# Reading the interface of a minibinder for serine–tRNA ligase

The starting design is a helical minibinder of 86 residues, set against serine–tRNA ligase from Methanobacteriaceae (possibly just one domain). Nothing here rests on affinity experiments: structures and outcomes alike are predictions.

Target: MNLKDYLLLIEEISSIDLEANSIADSRRILAELNERERILNELKKSIKSDIKHVERNFLEKRRKINQDYANGRSPGIVSRVRGKSKVKELKKLEVEHVTTVQSYQEVKYMIDDLLLQVMDAKKPLNNYIKTRLGGF

Starting binder: MSKKEEAKEIAREAEEEAKKIIEEAKKKGIPYNEDVRKKLREVAEKAKEEVKKIIESSPELKKDVPALLIILQAMSFNPLFYLLSL

Structure prediction before any mutation:
Amino acid sequence: MNLKDYLLLIEEISSIDLEANSIADSRRILAELNERERILNELKKSIKSDIKHVERNFLEKRRKINQDYANGRSPGIVSRVRGKSKVKELKKLEVEHVTTVQSYQEVKYMIDDLLLQVMDAKKPLNNYIKTRLGGF
Amino acid sequence: MSKKEEAKEIAREAEEEAKKIIEEAKKKGIPYNEDVRKKLREVAEKAKEEVKKIIESSPELKKDVPALLIILQAMSFNPLFYLLSL
């Protein structure tokens, strides 16, 4: 799943009206929050897997650069700067690595905070329903 | 202003403060990181505490549906989705 897909789903999930004017509203909103919690847990699993794949891909790219320069095969090698060419490729890869991980980490933080928001909203709703039913 | 409207105004003021925090972070190129999250959580927790005091100062509101609705709205407040609306 790409970052744009995550952001679109996060925006849709964040679109909820939490104002309850009756016990029927409270039950309806609770059902909506339960569905959002289910989806956010799926996204949490998905983003963790995507971060793992991103890390694995960068490790493989680093191994390939190191191997290519060890074997004397390196795309774009200029003869007079061979050693500096390896360092330049590794620095470029590291910039890409940091930037990519940061973007996925921001999405992970958004998902985690939305889960906290959902759980915070459910507490008063559950307490209200328990109190009105006299059994909790 | 009713107690319900006081609580809603506190929530609105917290939303505006959260928007300012998010706008400053965007202006400075600061990502949604733990420092930004901490600032937003502090705004949210302060607003929740203020609303809680309003409800506690009005014991009759604790038993009433409108008072519980004020608690529900304030307890669910979180400025996170304002980041997504930028």
């Amino acid at each position: 799943m790409n970052l744009k897909d995550y952001l679109l789903l996060i925006e849709e999930i964040s679109s909820i009206d939490l104002e309850a004017n009756s016990i029927a509203d409270s039950r309806r909103i609770l059902a909506e929050l339960n569905e959002r919690e289910r989806i956010l847990n799926e996204l949490k699993k998905s983003i963790k897997s995507d971060i793992k794949h991103v890390e694995r891909n960068f490790l493989e790219k680093r191994r390939k650069i190191n191997q290519d320069y060890a074997n004397g095969r390196s795309p774009g090698i200029v003869s007079r700067v061979r050693g500096k060419s390896k360092v330049k490729e590794l620095k470029k890869l590291e910039v890409e690595h940091v930037t990519t991980v940061q973007s996925y980490q921001e999405v992970k933080y958004m998902i985690d905070d939305l889960l906290l928001q959902v759980m915070d909203a459910k507490k008063p709703l559950n307490n209200y329903i328990k109190t009105r039913l006299g059994g909790f | 202003m009713s107690k319900k409207e006081e609580a809603k105004e506190i929530a609105r003021e917290a939303e505006e403060e959260a928007k300012k925090i998010i706008e400053e972070a965007k202006k400075k190129g600061i990502p949604y990181n733990e420092d930004v999250r901490k600032k937003l959580r502090e705004v949210a927790e302060k607003a929740k505490e203020e609303v809680k005091k309003i409800i506690e100062s009005s014991p009759e509101l604790k038993k009433d549906v409108p008072a519980l609705l004020i608690i529900l709205q304030a307890m669910s407040f979180n400025p996170l989705f304002y980041l997504l609306s930028l």

Binder loop residues P31 and Y32 lie along a target helix near E106. From helix 2, R37 and K48 form salt bridges with target D113 and D120. Helix 3 contributes nonpolar contacts to target A20, M110, P124, L125 and Y128. Each mutant is compared with the parent sequence, meaning the best design so far.

## R to H at position 37, F to Q at position 81

Binder R37 rests on target Y109 and pairs with D113, while F81 in helix 3 grazes target Q117. The pair of substitutions is predicted to diminish binding, and no reliable pose emerges. Shorter, mostly neutral histidine probably cannot maintain the salt bridge, though position 81 may also contribute.

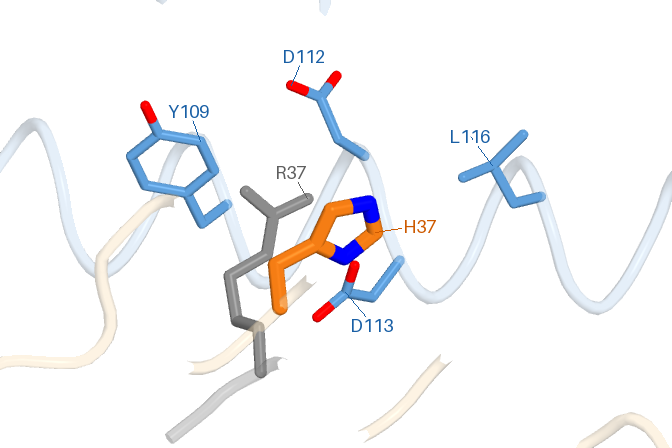
R to H at position 37 near target Y109 and D113, with the old side chain gray, the new orange and target residues blue. In every panel, a dashed line is a polar contact in that particular model; the text counts only contacts that most of the models share.

## K to Y at position 8, M to Q at 75, F to Y at 81

Binder M75 contacts target P124, F81 grazes Q117, and K8 in helix 1 has no regular partner. Modelled binding is about unchanged. The binder shifts, losing its K48 salt bridge and L72 packing, while P79 reaches target M110 and L80 reaches L7 and E11. These changes may cancel out.

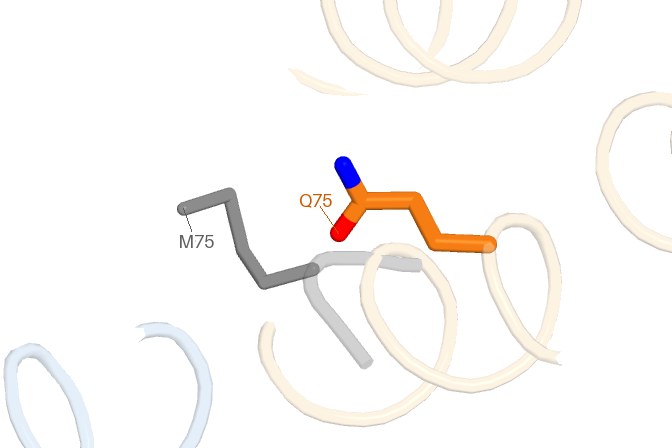
M to Q at position 75, old binder overlaid on the new pose, with no target residue close enough to draw.

## L to I at position 72, Q to E at 73

In helix 3, L72 sits against target P124 and L125, and Q73 brushes E19. By the model, this mutant is about as likely to bind. The pose moves: I72 has no steady partner, E73 skims target Q117 and its neighbours, and binder L84 gains target E11 as V65 leaves Y128. The L72 contacts seem dispensable.

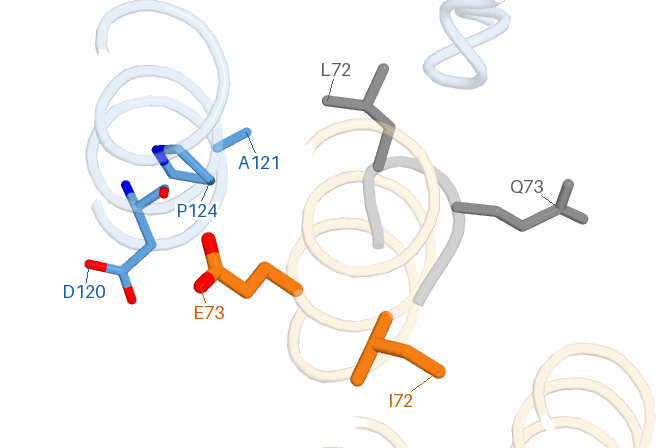
Substitutions at 72 and 73 near target D120, A121 and P124, old binder overlaid on the new pose.

## N to L at position 33, L to F at 72, L to G at 80, F to Y at 81

Binder L72 meets target P124 and L125. Loop residue N33 lightly touches target Y109, L80 brushes L114 and Q117, and F81 brushes Q117. The modelled interaction gets much weaker, with no dependable pose. Phenylalanine could crowd the interface and glycine could loosen helix 3, but neither is tested alone.

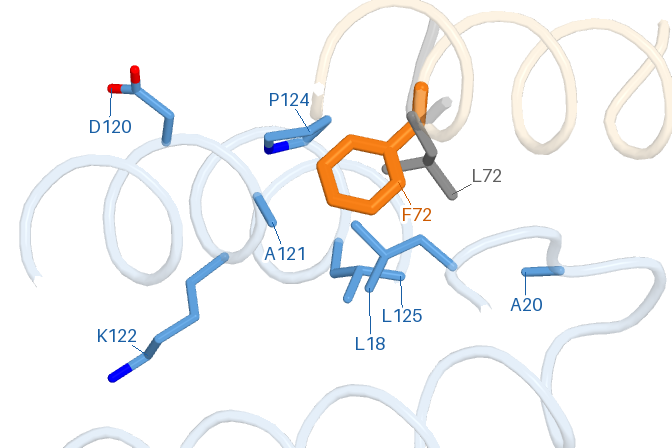
L to F at position 72, overlaid on the earlier pose near target P124 and L125.

## F to K at position 81, Y to F at 82

Binder F81 only grazes target Q117, and Y82 has no steady contact. This mutant is predicted to boost binding and becomes the parent sequence. K81 brushes target S14, F82 stays uninvolved, and binder L84 picks up target E11. Lysine may suit this polar edge, although the contacts explain little.

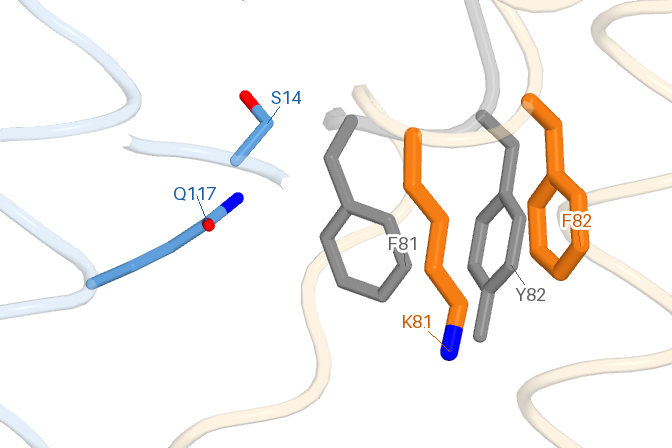
Substitutions at 81 and 82, with target S14 and Q117.

## Y to K at position 32, M to S at 75

Binder Y32 lies across target E106, Y109, M110 and D113, hydrogen bonding to D113 and, through its backbone, to E106. M75 touches target P124. The model finds the mutant far less likely to bind and cannot place it confidently. Since position 75 tolerated glutamine earlier, the lost ring is the likelier cause.

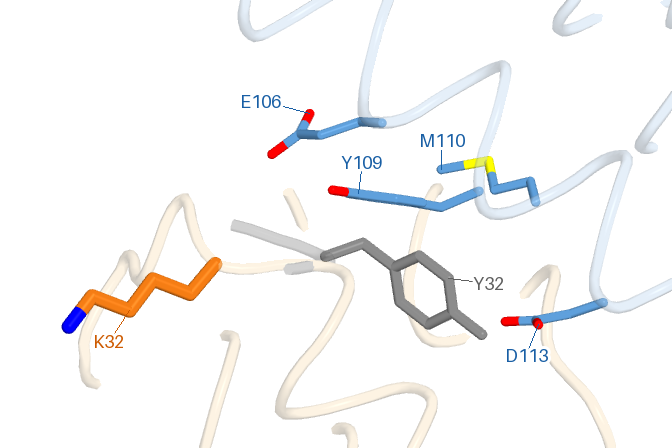
Y to K at position 32, overlaid on the earlier pose beside target Y109, M110 and D113.

## A to K at position 44, P to L at 66, I to Q at 70, Q to E at 73

Of these binder residues, only Q73 reaches the target, brushing E19. The modelled interaction gets much stronger, and all four substitutions carry forward. Helix 3 now engages a target loop: L66 meets N21 and S22, while Q70 and E73 hydrogen bond to the A20 backbone. K44, in helix 2, has no steady partner. The new contacts plausibly outweigh several lost ones and the repulsion between E73 and target D17, but the credit cannot be divided.

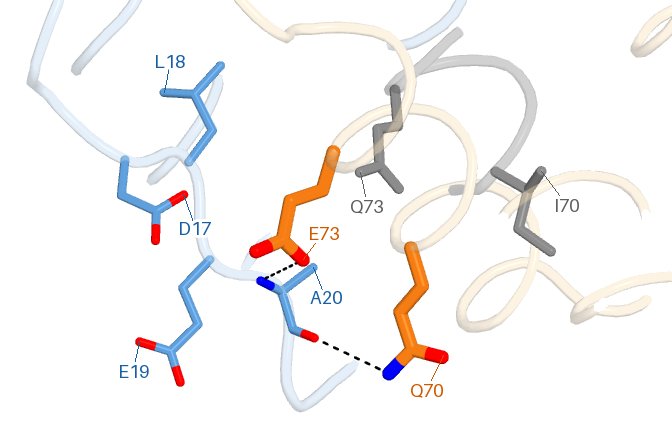
Substitutions at 70 and 73 beside target D17, L18, E19 and A20.

## K to E at position 52, P to T at 79

Neither K52 in helix 2 nor P79 in helix 3 holds a target contact. The mutant is more likely to bind, by the model, and takes over as the parent sequence. Neither new residue engages the target. Binder Y32 regains a backbone hydrogen bond to target E106, while K48 loses D120. Removing proline might steady the helix, but the contacts offer no clear explanation.

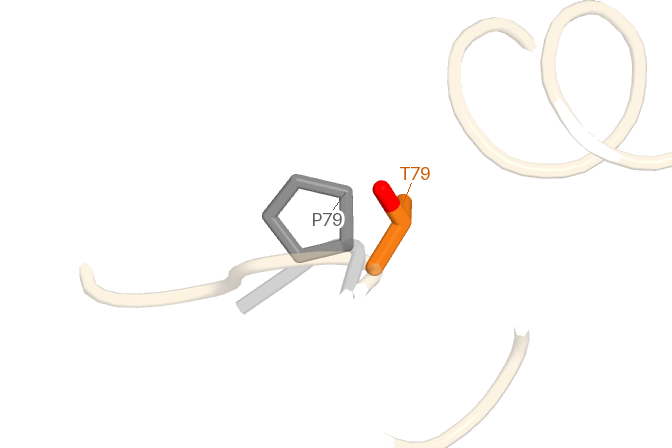
P to T at position 79, with no target residue close enough to draw.

## K to E at position 62, L to K at 69, E to K at 73

Binder L69 contacts target A20 and S26, E73 lies on L18 and E19 near D17, and K62 has no partner. Predicted binding holds about level, so the parent sequence stays. Both new lysines reach target P124, and K73 forms a salt bridge with D120, apparently trading one set of contacts for a comparable one.

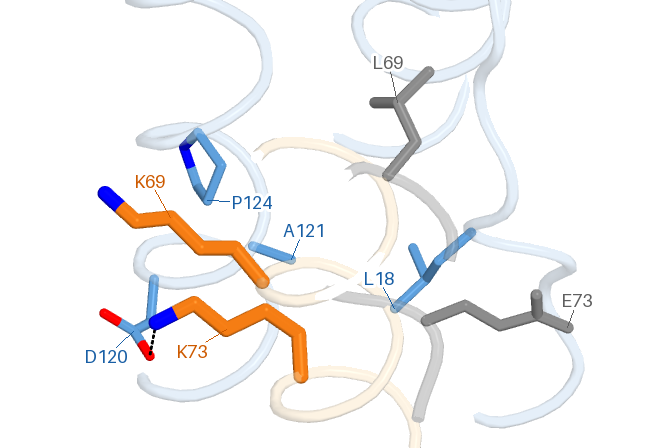
Substitutions at 69 and 73 near target D120 and P124, old binder overlaid on the new pose.

## Y to Q at position 32, E to F at 34, E to D at 73, L to I at 84

Binder Y32 bonds to target E106 and D113, E34 grazes Y109, E73 rests on L18 and E19, and L84 meets L7 and E11. These substitutions are predicted to diminish binding sharply, leaving the pose uncertain. Glutamine can hydrogen bond but lacks a broad packing face, one possible cause among four.

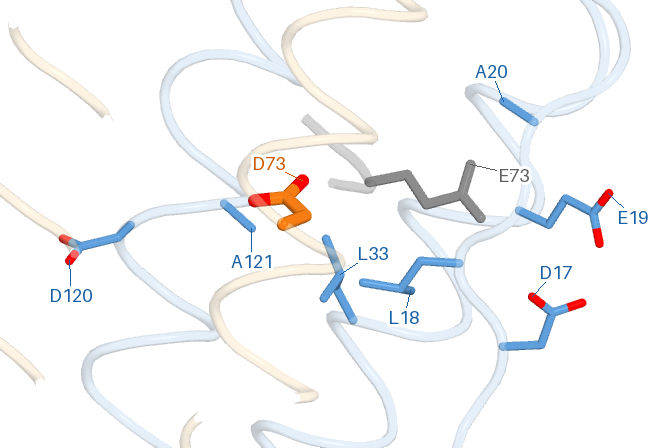
E to D at position 73, overlaid on the earlier pose near target D17, L18 and E19.

## Y to E at position 32, K to R at 81

Binder Y32 covers target Y109 and M110, and K81 hydrogen bonds to S15. The modelled interaction weakens greatly, with no convincing pose. Arginine preserves the charge at 81, so suspicion falls on glutamate, which removes the ring and brings an acid near target E106 and D113.

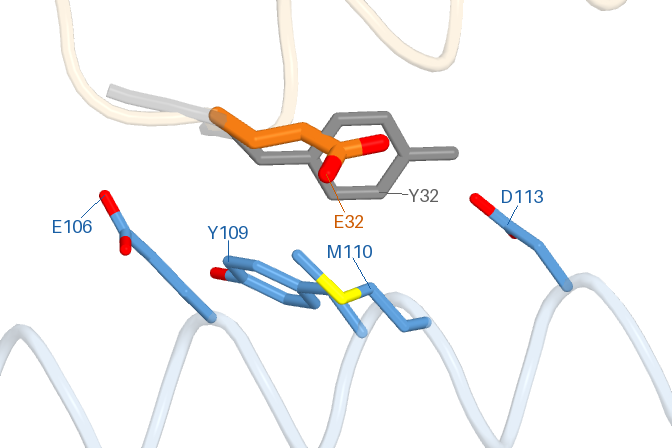
Y to E at position 32, overlaid on the earlier pose near target E106 and D113.

## L to V at position 68, L to D at 80

Binder L68 leans on target Y128, and L80 nestles against I10, M110 and L114. By the model, binding becomes far less likely. V68 retains its partner, but D80 abandons the nonpolar patch and touches target S14. The patch probably accommodates a charge poorly.

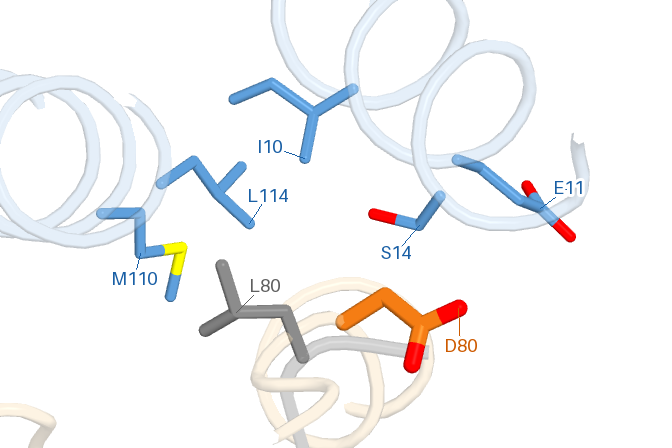
L to D at position 80, with target I10, S14, M110 and L114.

## Y to I at position 32, K to R at 63, L to A at 68, L to Q at 83

Binder Y32 spans target E106 to D113, L68 contacts Y128, L83 grazes M110, and K63 has no partner. The mutant is predicted to diminish binding greatly and has no trustworthy pose. Hydrophobicity alone may not suffice at 32, although two leucines are also lost.

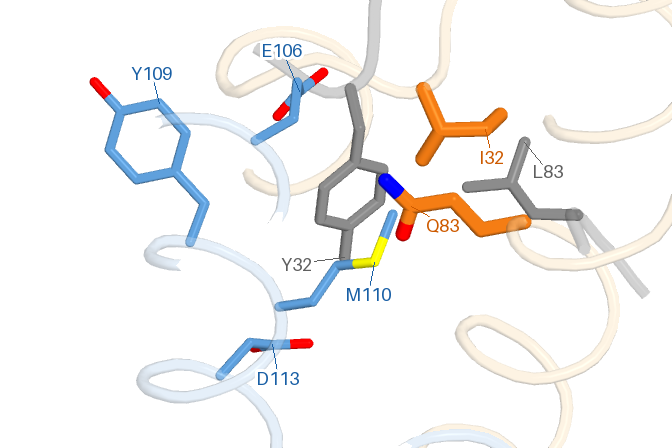
Substitutions at 32 and 83, with target E106, Y109, M110 and D113.

## V to L at position 36, L to V at 72, L to A at 84

Binder L72 touches target A121, L84 meets L7 and E11, and V36 in helix 2 has no partner. The modelled interaction gets stronger, making this the parent sequence. A84 fits against target I10 and E11, while L36 and V72 make no steady contact. Binder K44 and E73 gain hydrogen bonds to target Q117, though L80 leaves M110. Smaller side chains may let helix 3 settle differently.

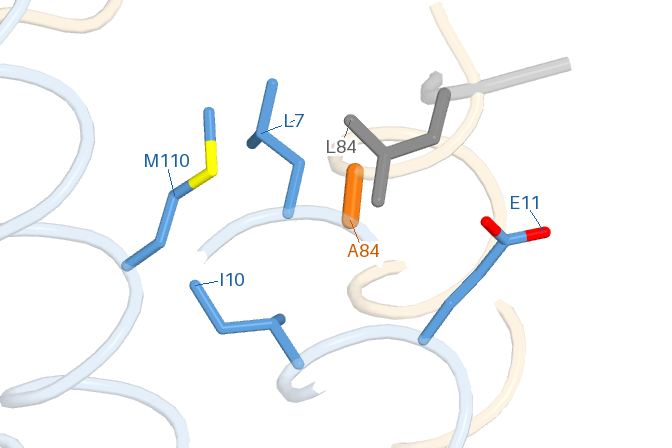
L to A at position 84, with target L7, I10, E11 and M110.

## Y to R at position 32, E to T at 73, F to G at 77

Binder Y32 bonds to target E106 and D113, and E73 to Q117. F77, in helix 3, fills a pocket including target I16, L18, L33, L114 and V118. The mutant is much less likely to bind, by the model, and its placement is unresolved. Losing either ring could account for that.

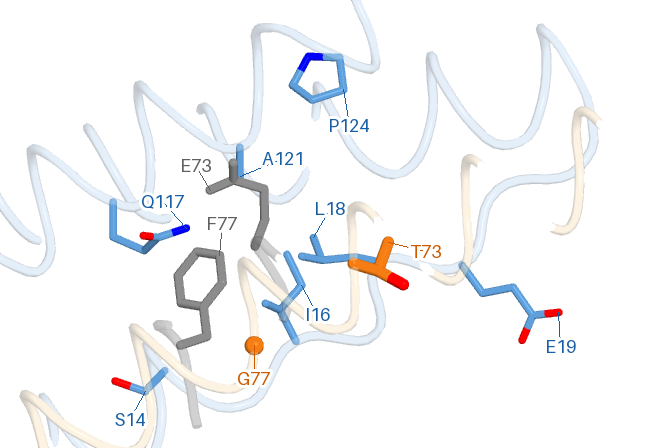
Substitutions at 73 and 77, overlaid on the earlier pose near target I16, L18 and Q117.

## K to L at position 44, E to Y at 73, F to M at 77, A to K at 84

Binder K44 and E73 bond to target Q117, and K44 also pairs with D120. F77 occupies its pocket, and A84 touches target I10 and E11. Together the substitutions are predicted to diminish binding substantially. L44 loses its partners, Y73 packs without hydrogen bonding, and M77 retains only target S14. A new salt bridge from K84 to target E11 seems unable to offset these losses.

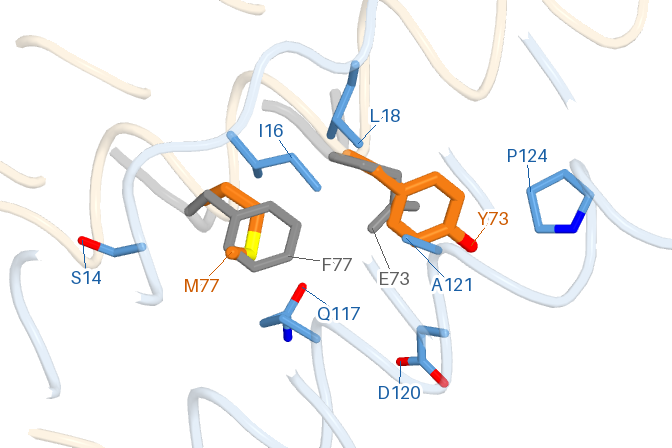
Substitutions at 73 and 77, with target S14, I16, L18, Q117 and D120.

## What this target wants from a binder

The best design is the mutant that introduced L36, V72 and A84, which also inherits K44, E52, L66, Q70, E73, T79, K81 and F82. It has a confidently modelled interface and is predicted to bind far better than the start.

Final binder: MSKKEEAKEIAREAEEEAKKIIEEAKKKGIPYNEDLRKKLREVKEKAKEEVEKIIESSPELKKDVLALLQIVEAMSFNTLKFLASL

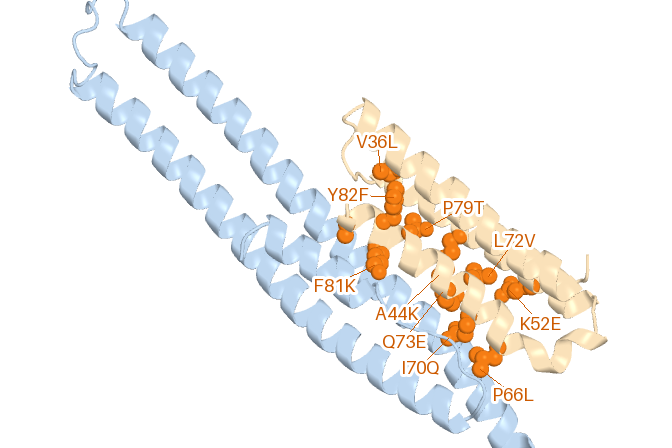
The final complex, target pale blue and binder pale orange, with side chains that differ from the start as orange spheres.

The predictions favor two aromatic anchors on the binder: Y32, combining packing with a hydrogen bond to target D113, and F77, filling the nonpolar pocket. Every mutant replacing either fares far worse, though always with other substitutions present. Nonpolar side chains suit position 80, against target L114, and position 66, against P124, L125 and Y128. Small residues are accommodated at 72 and 84.

Around this core, the model favors positive R37 and K44 opposite target D113 and D120, plus hydrogen bonds from Q70 to the target L18 backbone, E73 to Q117 and K81 to S15. The predictions argue against removing either ring or putting aspartate or glycine at 80, and an extra salt bridge appears to be no substitute for a filled pocket.